The target was ubiquitin-conjugating enzyme E2 G2.

Target sequence: MAQEEERTLQLTIVVLRIWGPEDTCFECGVFPAILSFPLDYPLSPPKMRFTCEMFHPNIYPDGRVCISILHAPGDDPMGYESSAERWSPVQSVEKILLSVVSMLAEPNDESGANVDASKMWREDREQFNKIARQTVQKSLGL

Starting binder sequence: DEELRRLYDEAKAMVDAGDKDKEAMLDLLAKIIDYLERKVESGEASDLDKLALEIFRRMYRMLKKKGVSDEEKEHLGNLYLKMVEKLMEQ

The two are predicted to dock like this:
């Protein structure tokens, strides 16, 4: 009597909470996100998406994170600088998380994942901070 | 919980008055932190209580820094009220 289990290809998903960096407008926020690993990980980078509202130049309005470490060399949707650290199979989740925290603290306004946020970061920092602080409250279910 | 209500009422009075006295705000943070730490120690803290404790500790550290602006203090006051309100609703 042989029991043959159906093999299902599954995407590995890690649920995260990203704490807003100190001394930023995101401080005191706790932002839920998911990190999704492709079947050919670590050859391909994982994808990261915030599941809460974010207002940030490098985060698409639907929550997808757009930073250079999440893109292999040659995969350059945003024209990342040549010195920017890119995905390689030896990268770690820890390095990804450090890069995301760095992104929150120092937005890269050259990446226009959120055009409104990019423009406001450059041209009206006070209003940017006000909106970002509203997302902090929303991240806590407030 | 009567202690949470008192802390909420005190904080709301400060926020409504636009009172941004740093020492008074730190005192309110210390009191809610102490309340939550006692709840953790007794084994009665919920997941929300533990999360809130970490957030209030961060707010305390932020407020102790030099150069905290009135806008940052207003943000912290509003966040304090909303967090305590959520704790009371659980």
């Amino acid at each position: 009597m042989a029991q043959e289990e159906e093999r299902t290809l599954q995407l590995t998903i890690v649920v995260l909470r990203i704490w807003g960096p100190e001394d930023t407008c995101f401080e005191c926020g706790v932002f839920p996100a998911i990190l999704s690993f492709p079947l050919d990980y670590p050859l391909s980078p994982p994808k990261m998406r915030f599941t809460c509202e974010m207002f940030h130049p490098n985060i698409y309005p639907d929550g997808r994170v757009c930073i250079s470490i999440l893109h292999a060399p040659g995969d350059d949707p945003m024209g990342y600088e040549s010195s920017a650290e890119r995905w390689s199979p030896v990268q770690s989740v820890e390095k990804i998380l450090l890069s995301v925290v760095s992104m929150l603290a120092e937005p890269n306004d050259e990446s226009g994942a959120n055009v409104d946020a990019s423009k406001m970061w450059r041209e009206d920092r006070e209003q940017f901070n006000k909106i970002a602080r509203q997302t902090v409250q929303k991240s806590l279910g407030l | 919980d009567e202690e949470l209500r008192r802390l909420y009422d005190e904080a709301k009075a400060m926020v409504d008055a636009g009172d941004k006295d740093k020492e008074a705000m730190l005192d309110l943070l210390a009191k809610i932190i102490d309340y939550l730490e006692r709840k953790v120690e007794s084994g009665e803290a919920s997941d929300l209580d533990k999360l809130a404790l970490e957030i209030f500790r961060r707010m305390y550290r932020m407020l102790k820094k030099k150069g905290v602006s009135d806008e940052e203090k207003e943000h912290l006051g509003n966040l304090y009220l909303k967090m305590v309100e959520k704790l009371m609703e659980q």

Every structure and outcome here was predicted by computation, and none was measured.

## Design 1

We begin with three binder replacements, valine in place of Leu51, phenylalanine in place of Met59 and serine in place of Glu72, which ranked worse than the start. Leu51 had rested against the target's Trp19 and Val30, Met59 against its Cys28, and Glu72 had only grazed its Arg133. The variant could not be placed reliably, so the cause stayed open, and the start remained the running best.

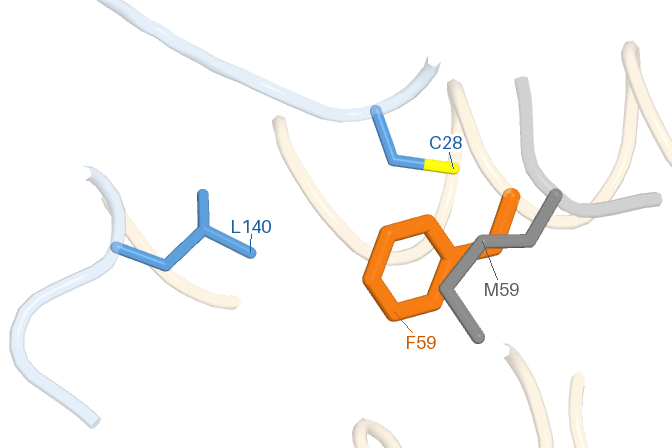
Phenylalanine in place of Met59 near target Cys28 and Leu140, with the old side chain gray, the new one orange and target residues blue. Only one of the repeated predictions is pictured each time, with dashes for its possible hydrogen bonds; the discussion ignores those that don't recur across predictions.

## Design 2

Tyrosine in place of Arg58, aspartate in place of Glu71 and phenylalanine in place of Leu76 were predicted to diminish binding sharply. No dependable complex emerged, but notice what Arg58 had been doing: lying along target Trp19 while hydrogen bonding to the Gly20 backbone. Glu71 had faced a like charge, target Glu126, and Leu76 had no lasting contact.

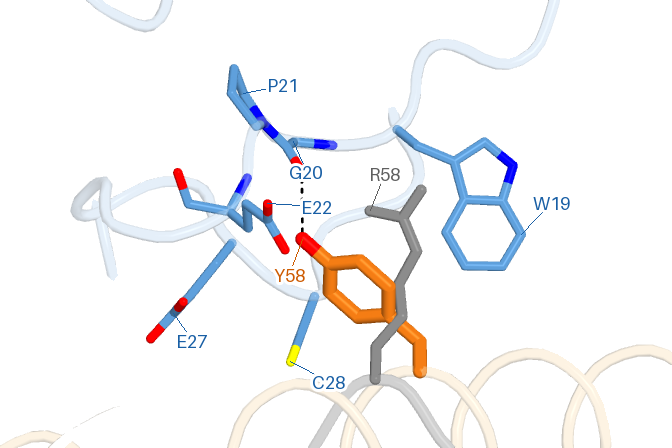
Tyrosine in place of Arg58, beside target Trp19, Gly20 and Glu27.

## Design 3

With asparagine in place of Ile55, threonine in place of Arg58 and lysine in place of Arg61, the binder ranked far worse. Its position became uncertain. Besides altering Arg58, this design changed the residue covering target Trp19, Val30 and Leu140 (Ile55) and a salt bridge partner of target Glu22 (Arg61), so the blame could not be divided.

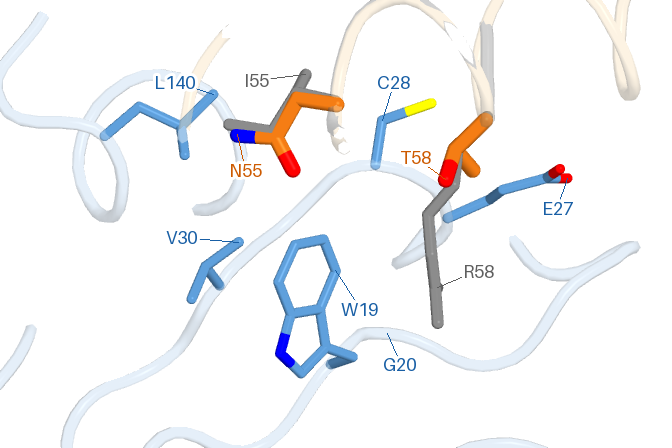
Asparagine in place of Ile55 and threonine in place of Arg58, overlaid on the earlier pose near target Trp19, Val30 and Leu140.

## Design 4

Next came phenylalanine in place of Leu79, glutamate in place of Lys82 and leucine in place of Lys86, which underperformed in silico. The original residues, all on the binder's fourth helix, had between them met target Gln137, Leu140 and Leu142. Added bulk or lost positive charge may have hurt, but the modelled arrangement was too doubtful to tell.

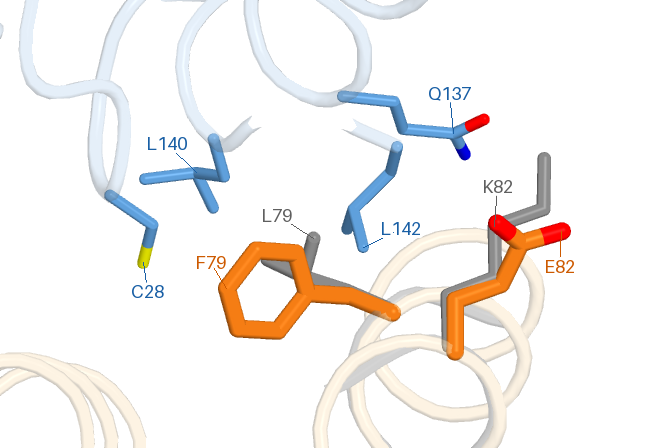
Phenylalanine in place of Leu79 and glutamate in place of Lys82, overlaid on the earlier pose near target Gln137, Leu140 and Leu142.

## Design 5

Asparagine in place of Arg58, on its own, was predicted to destabilize the complex severely. Here we can hold one position responsible, even without a trustworthy structure. Asparagine can donate hydrogen bonds, but it was probably too short to lie along target Trp19 and still reach the Gly20 backbone.

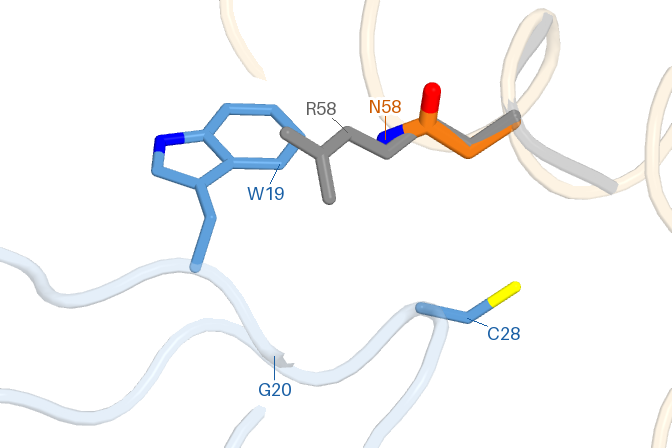
Asparagine in place of Arg58, with target Trp19, Gly20 and Cys28.

## Design 6

Tryptophan in place of Leu51, histidine in place of Lys65 and leucine in place of Met83 ranked far worse, with no clear binding mode. Lys65 had formed salt bridges with target Glu22 and Asp23, which a mostly neutral histidine would struggle to keep. Crowding beside target Trp19, or a changed fit where Met83 had touched target Leu140 and Leu142, could also have contributed.

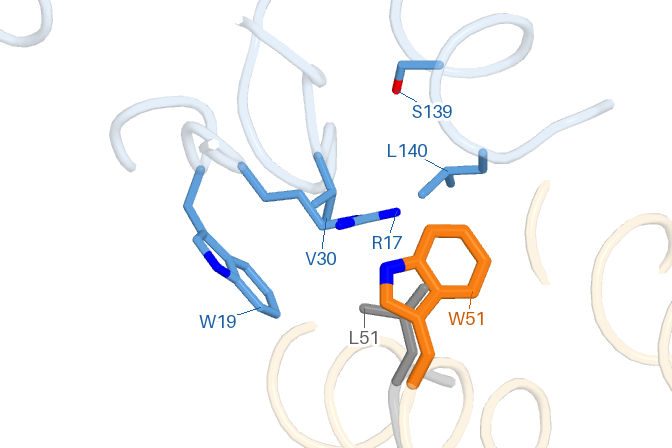
Tryptophan in place of Leu51, near target Arg17, Trp19 and Val30.

## Design 7

Arginine in place of Leu51, tyrosine in place of Lys65 and serine in place of His75 were expected to reduce affinity greatly. The design removed the charge at 65, shortened the residue touching target Arg133 and Val136, and put a positive charge near target Arg17. Its geometry was unresolved, so each remained only a suspect. The start was still the running best.

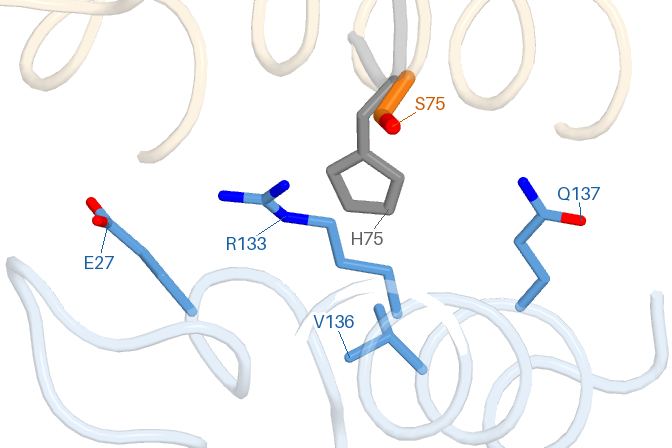
Serine in place of His75, overlaid on the earlier pose beside target Arg133 and Val136.

## Design 8

Tyrosine in place of His75 was predicted to boost binding greatly, and became the running best. Histidine had touched target Arg133 and Val136, while tyrosine kept only Arg133. Its larger aromatic ring may have offered a better surface for that arginine.

The interface also shifted. Binder Arg58 gained a hydrogen bond to the backbone of target Glu27, and Leu79 met target Cys28. Meanwhile Ile55 left target Val30, Met59 drew back from Cys28, and Lys65 lost its salt bridge to target Glu22.

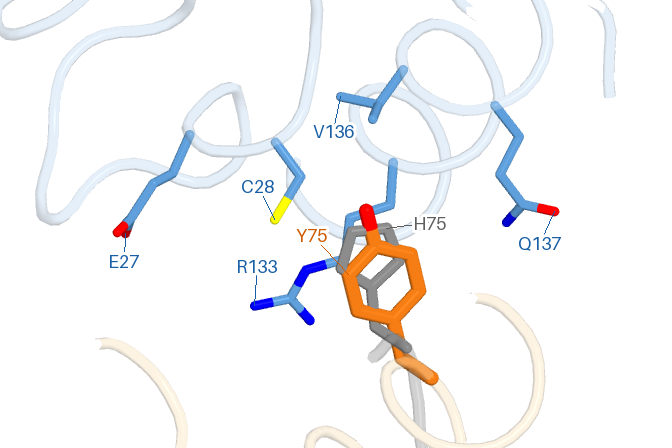
Tyrosine in place of His75, near target Arg133, Val136 and Gln137.

## Design 9

Asparagine in place of Met59 ranked far worse than the new running best and was dropped. Methionine had by now only brushed target Cys28, and the variant had no reliable placement, so the contacts did not explain so large a loss. Perhaps asparagine, polar and a poor helix former, unsettled the binder's third helix.

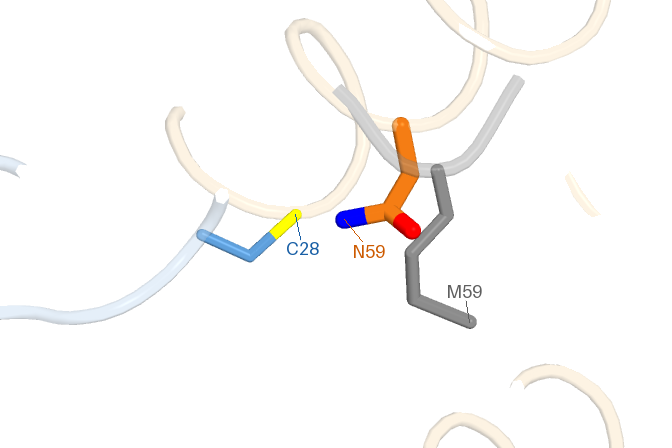
Asparagine in place of Met59, beside target Cys28.

## Design 10

With glutamate in place of Leu51, the design outperformed the running best in silico and was carried forward. Glutamate kept leucine's contacts with target Trp19 and Val30 and added a salt bridge to target Arg17, the likely source of the gain. The edge of a hydrophobic patch can suit a charged residue when an opposite charge lies nearby. Binder Lys86 also gained a hydrogen bond to the backbone of target Leu140.

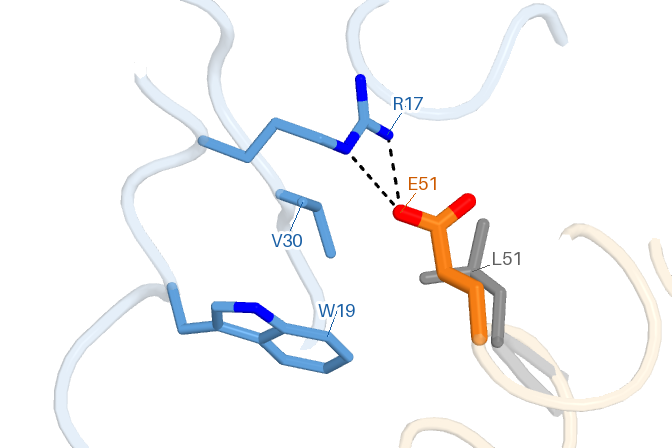
Glutamate in place of Leu51, with target Arg17, Trp19 and Val30.

## Design 11

Methionine in place of Lys82 was predicted to diminish binding steeply and was not kept. Lysine had hydrogen bonded to target Gln137 and leaned on Leu142, whereas methionine merely touched Gln137. Binder Leu79 also reached Gln137, but Ile55 lost target Leu140, and Met83 and Lys86 both lost Leu142. The lysine's charged tip apparently helped hold this end of the target in position.

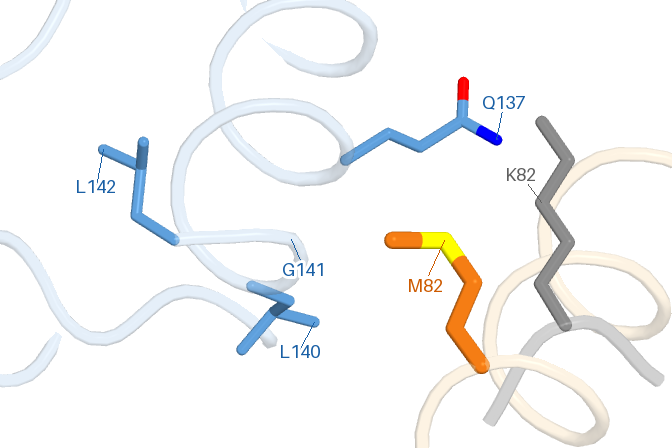
Methionine in place of Lys82, near target Gln137 and Leu142.

## Design 12

Asparagine in place of Met62, tryptophan in place of Lys82 and glycine in place of Lys86 underperformed badly in silico, leaving no credible complex. Met62 had lain against target Glu27, and the lysines had held target Gln137, Leu140 and Leu142. Losing those contacts could have mattered, as could glycine's tendency to loosen a helix.

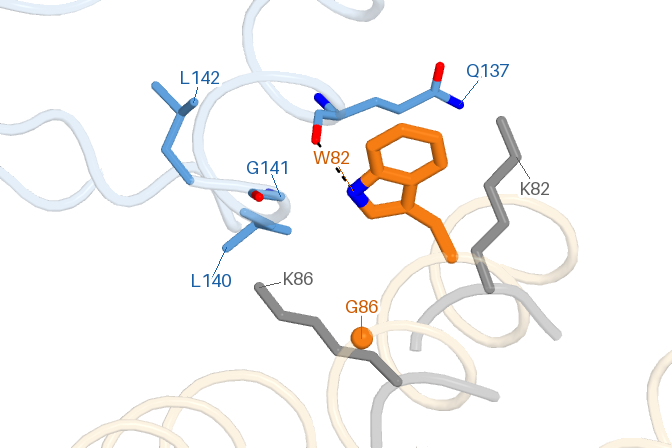
Tryptophan in place of Lys82 and glycine in place of Lys86, near target Gln137, Leu140 and Leu142.

## Design 13

Asparagine in place of Leu7, isoleucine in place of Leu48 and valine in place of Ile55 ranked better, and all entered the running best. Positions 7 and 48 had no persistent target contact before or after. Valine kept target Trp19 and Leu140, while binder Glu51 newly reached Leu140 and Arg58 reached target Cys28. The smaller side chain may have let its neighbours settle closer, though its effect was not isolated.

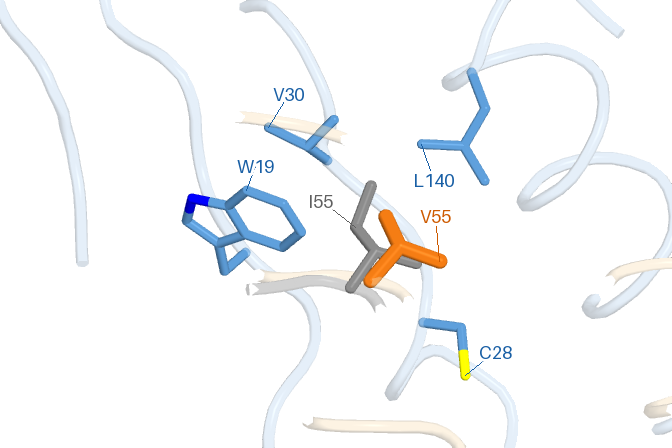
Valine in place of Ile55, with target Trp19, Cys28 and Leu140.

## Design 14

Leucine in place of Ile48, aspartate in place of Glu51 and arginine in place of Lys65 were expected to enhance affinity, making this the running best. The restored Leu48 made no steady contact. Aspartate retained the salt bridge to target Arg17 and the contact with Trp19, giving up Val30 and Leu140.

Lys65 had by then paired with target Asp23 and Glu27; arginine kept those salt bridges and also nestled against Asp23. The hydrogen bond from binder Lys86 moved from the backbone of target Leu140 to that of Gly141. The credit belonged to the combination.

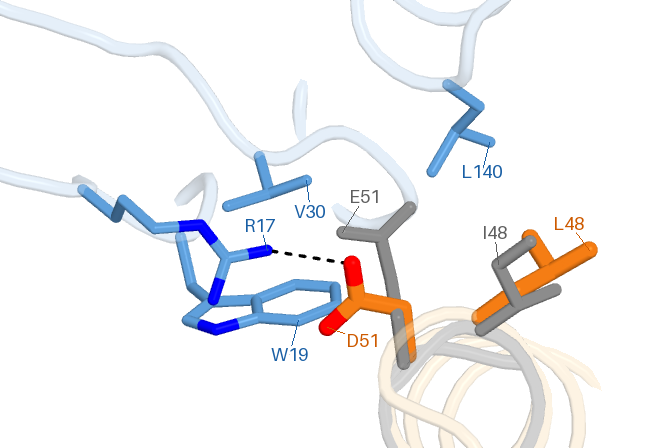
Aspartate in place of Glu51 and leucine in place of Ile48, with target Arg17 and Trp19.

## Design 15

Asparagine in place of Arg58, aspartate in place of Glu71 and histidine in place of Met83 ranked far worse, and the binder's location was again uncertain. Arg58 had been touching target Trp19, Glu27 and Cys28 and hydrogen bonding to the Gly20 and Glu27 backbones. Design 5 made its loss the leading suspect, without clearing the other replacements.

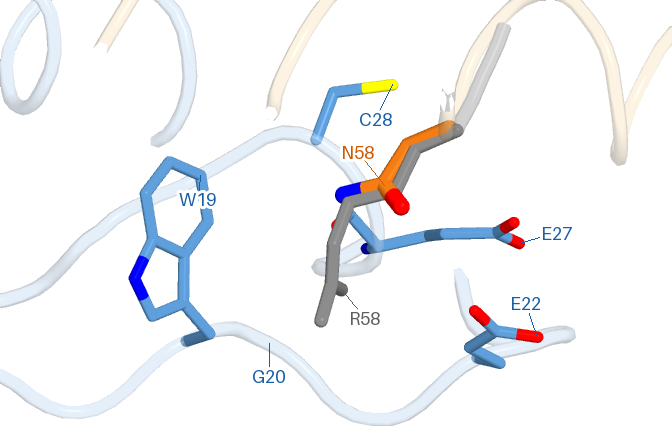
Asparagine in place of Arg58, overlaid on the earlier pose near target Trp19, Gly20 and Glu27.

## Design 16

Isoleucine in place of Val55, arginine in place of Met83 and glutamine in place of Lys86 were predicted to destabilize the complex greatly. Isoleucine traded target Leu140 for Cys28 and Val30. Arginine hydrogen bonded to the target's Cys28 backbone but lost Leu142, and glutamine gave up both Leu142 and the hydrogen bond to Gly141.

Binder Tyr75 and Leu79 gained contacts, yet Arg58 and Arg65 lost some, and Lys82 no longer hydrogen bonded to target Gln137. As in design 11, a looser hold on the target's tail was a plausible cause.

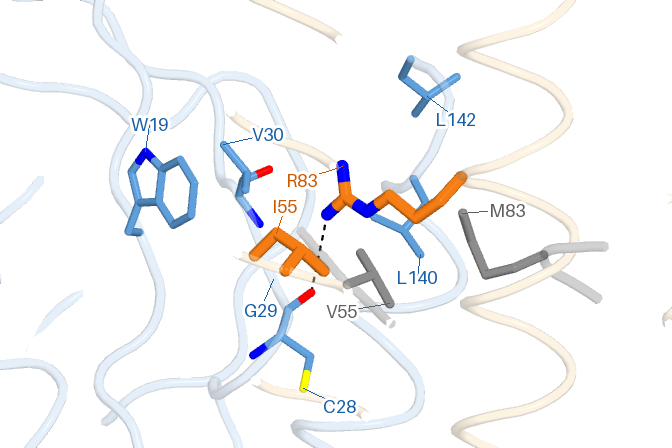
Isoleucine in place of Val55 and arginine in place of Met83, near target Trp19, Cys28, Leu140 and Leu142.

## Design 17

Lysine in place of Arg6, glutamate in place of Asp70 and leucine in place of Met88 ranked about the same, and the running best stood. That result suited conservative replacements at positions that never steadily touched the target.

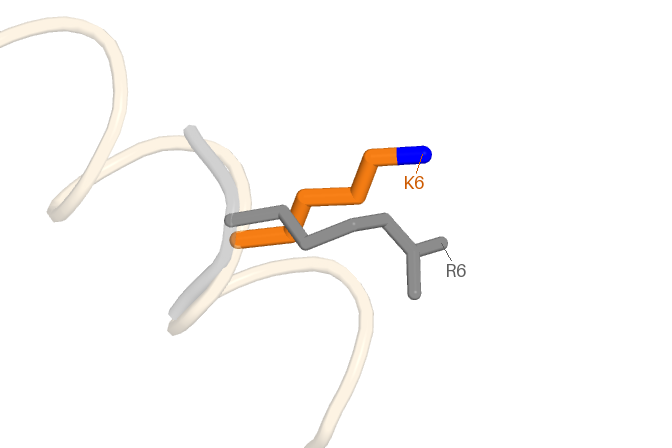
Lysine in place of Arg6, with no target residue near enough to show.

## What the predictions favored

The overall best was design 14, which ranked far better than the start and carried Asn7, Asp51, Val55, Arg65 and Tyr75 as its replacements.

Final binder sequence: DEELRRNYDEAKAMVDAGDKDKEAMLDLLAKIIDYLERKVESGEASDLDKDALEVFRRMYRMLKRKGVSDEEKEYLGNLYLKMVEKLMEQ

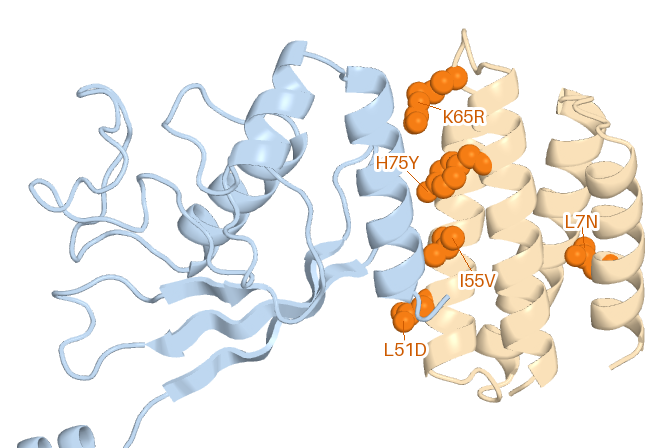
The final complex, with the target pale blue, the binder pale orange and side chains that differ from the start as orange spheres.

So what did this target want? On the binder's third helix, the predictions favored arginine at 58, spanning target Trp19 and the backbones of Gly20 and Glu27, an acidic residue at 51 facing target Arg17, and a compact hydrophobic residue at 55. Positive side chains at 61 and 65 matched the target's acidic Glu22, Asp23 and Glu27, though neither position was varied alone.

On the fourth helix, they favored tyrosine at 75 against target Arg133 and lysine at 82 bonding to target Gln137. Met83 and Lys86, tested only in combinations, helped hold the target's tail through Leu142.

The predictions argued most directly against asparagine at 58 or 59 and methionine at 82. Every design that replaced Arg58 or altered Lys82, Met83 or Lys86 ranked lower, even when new contacts appeared elsewhere.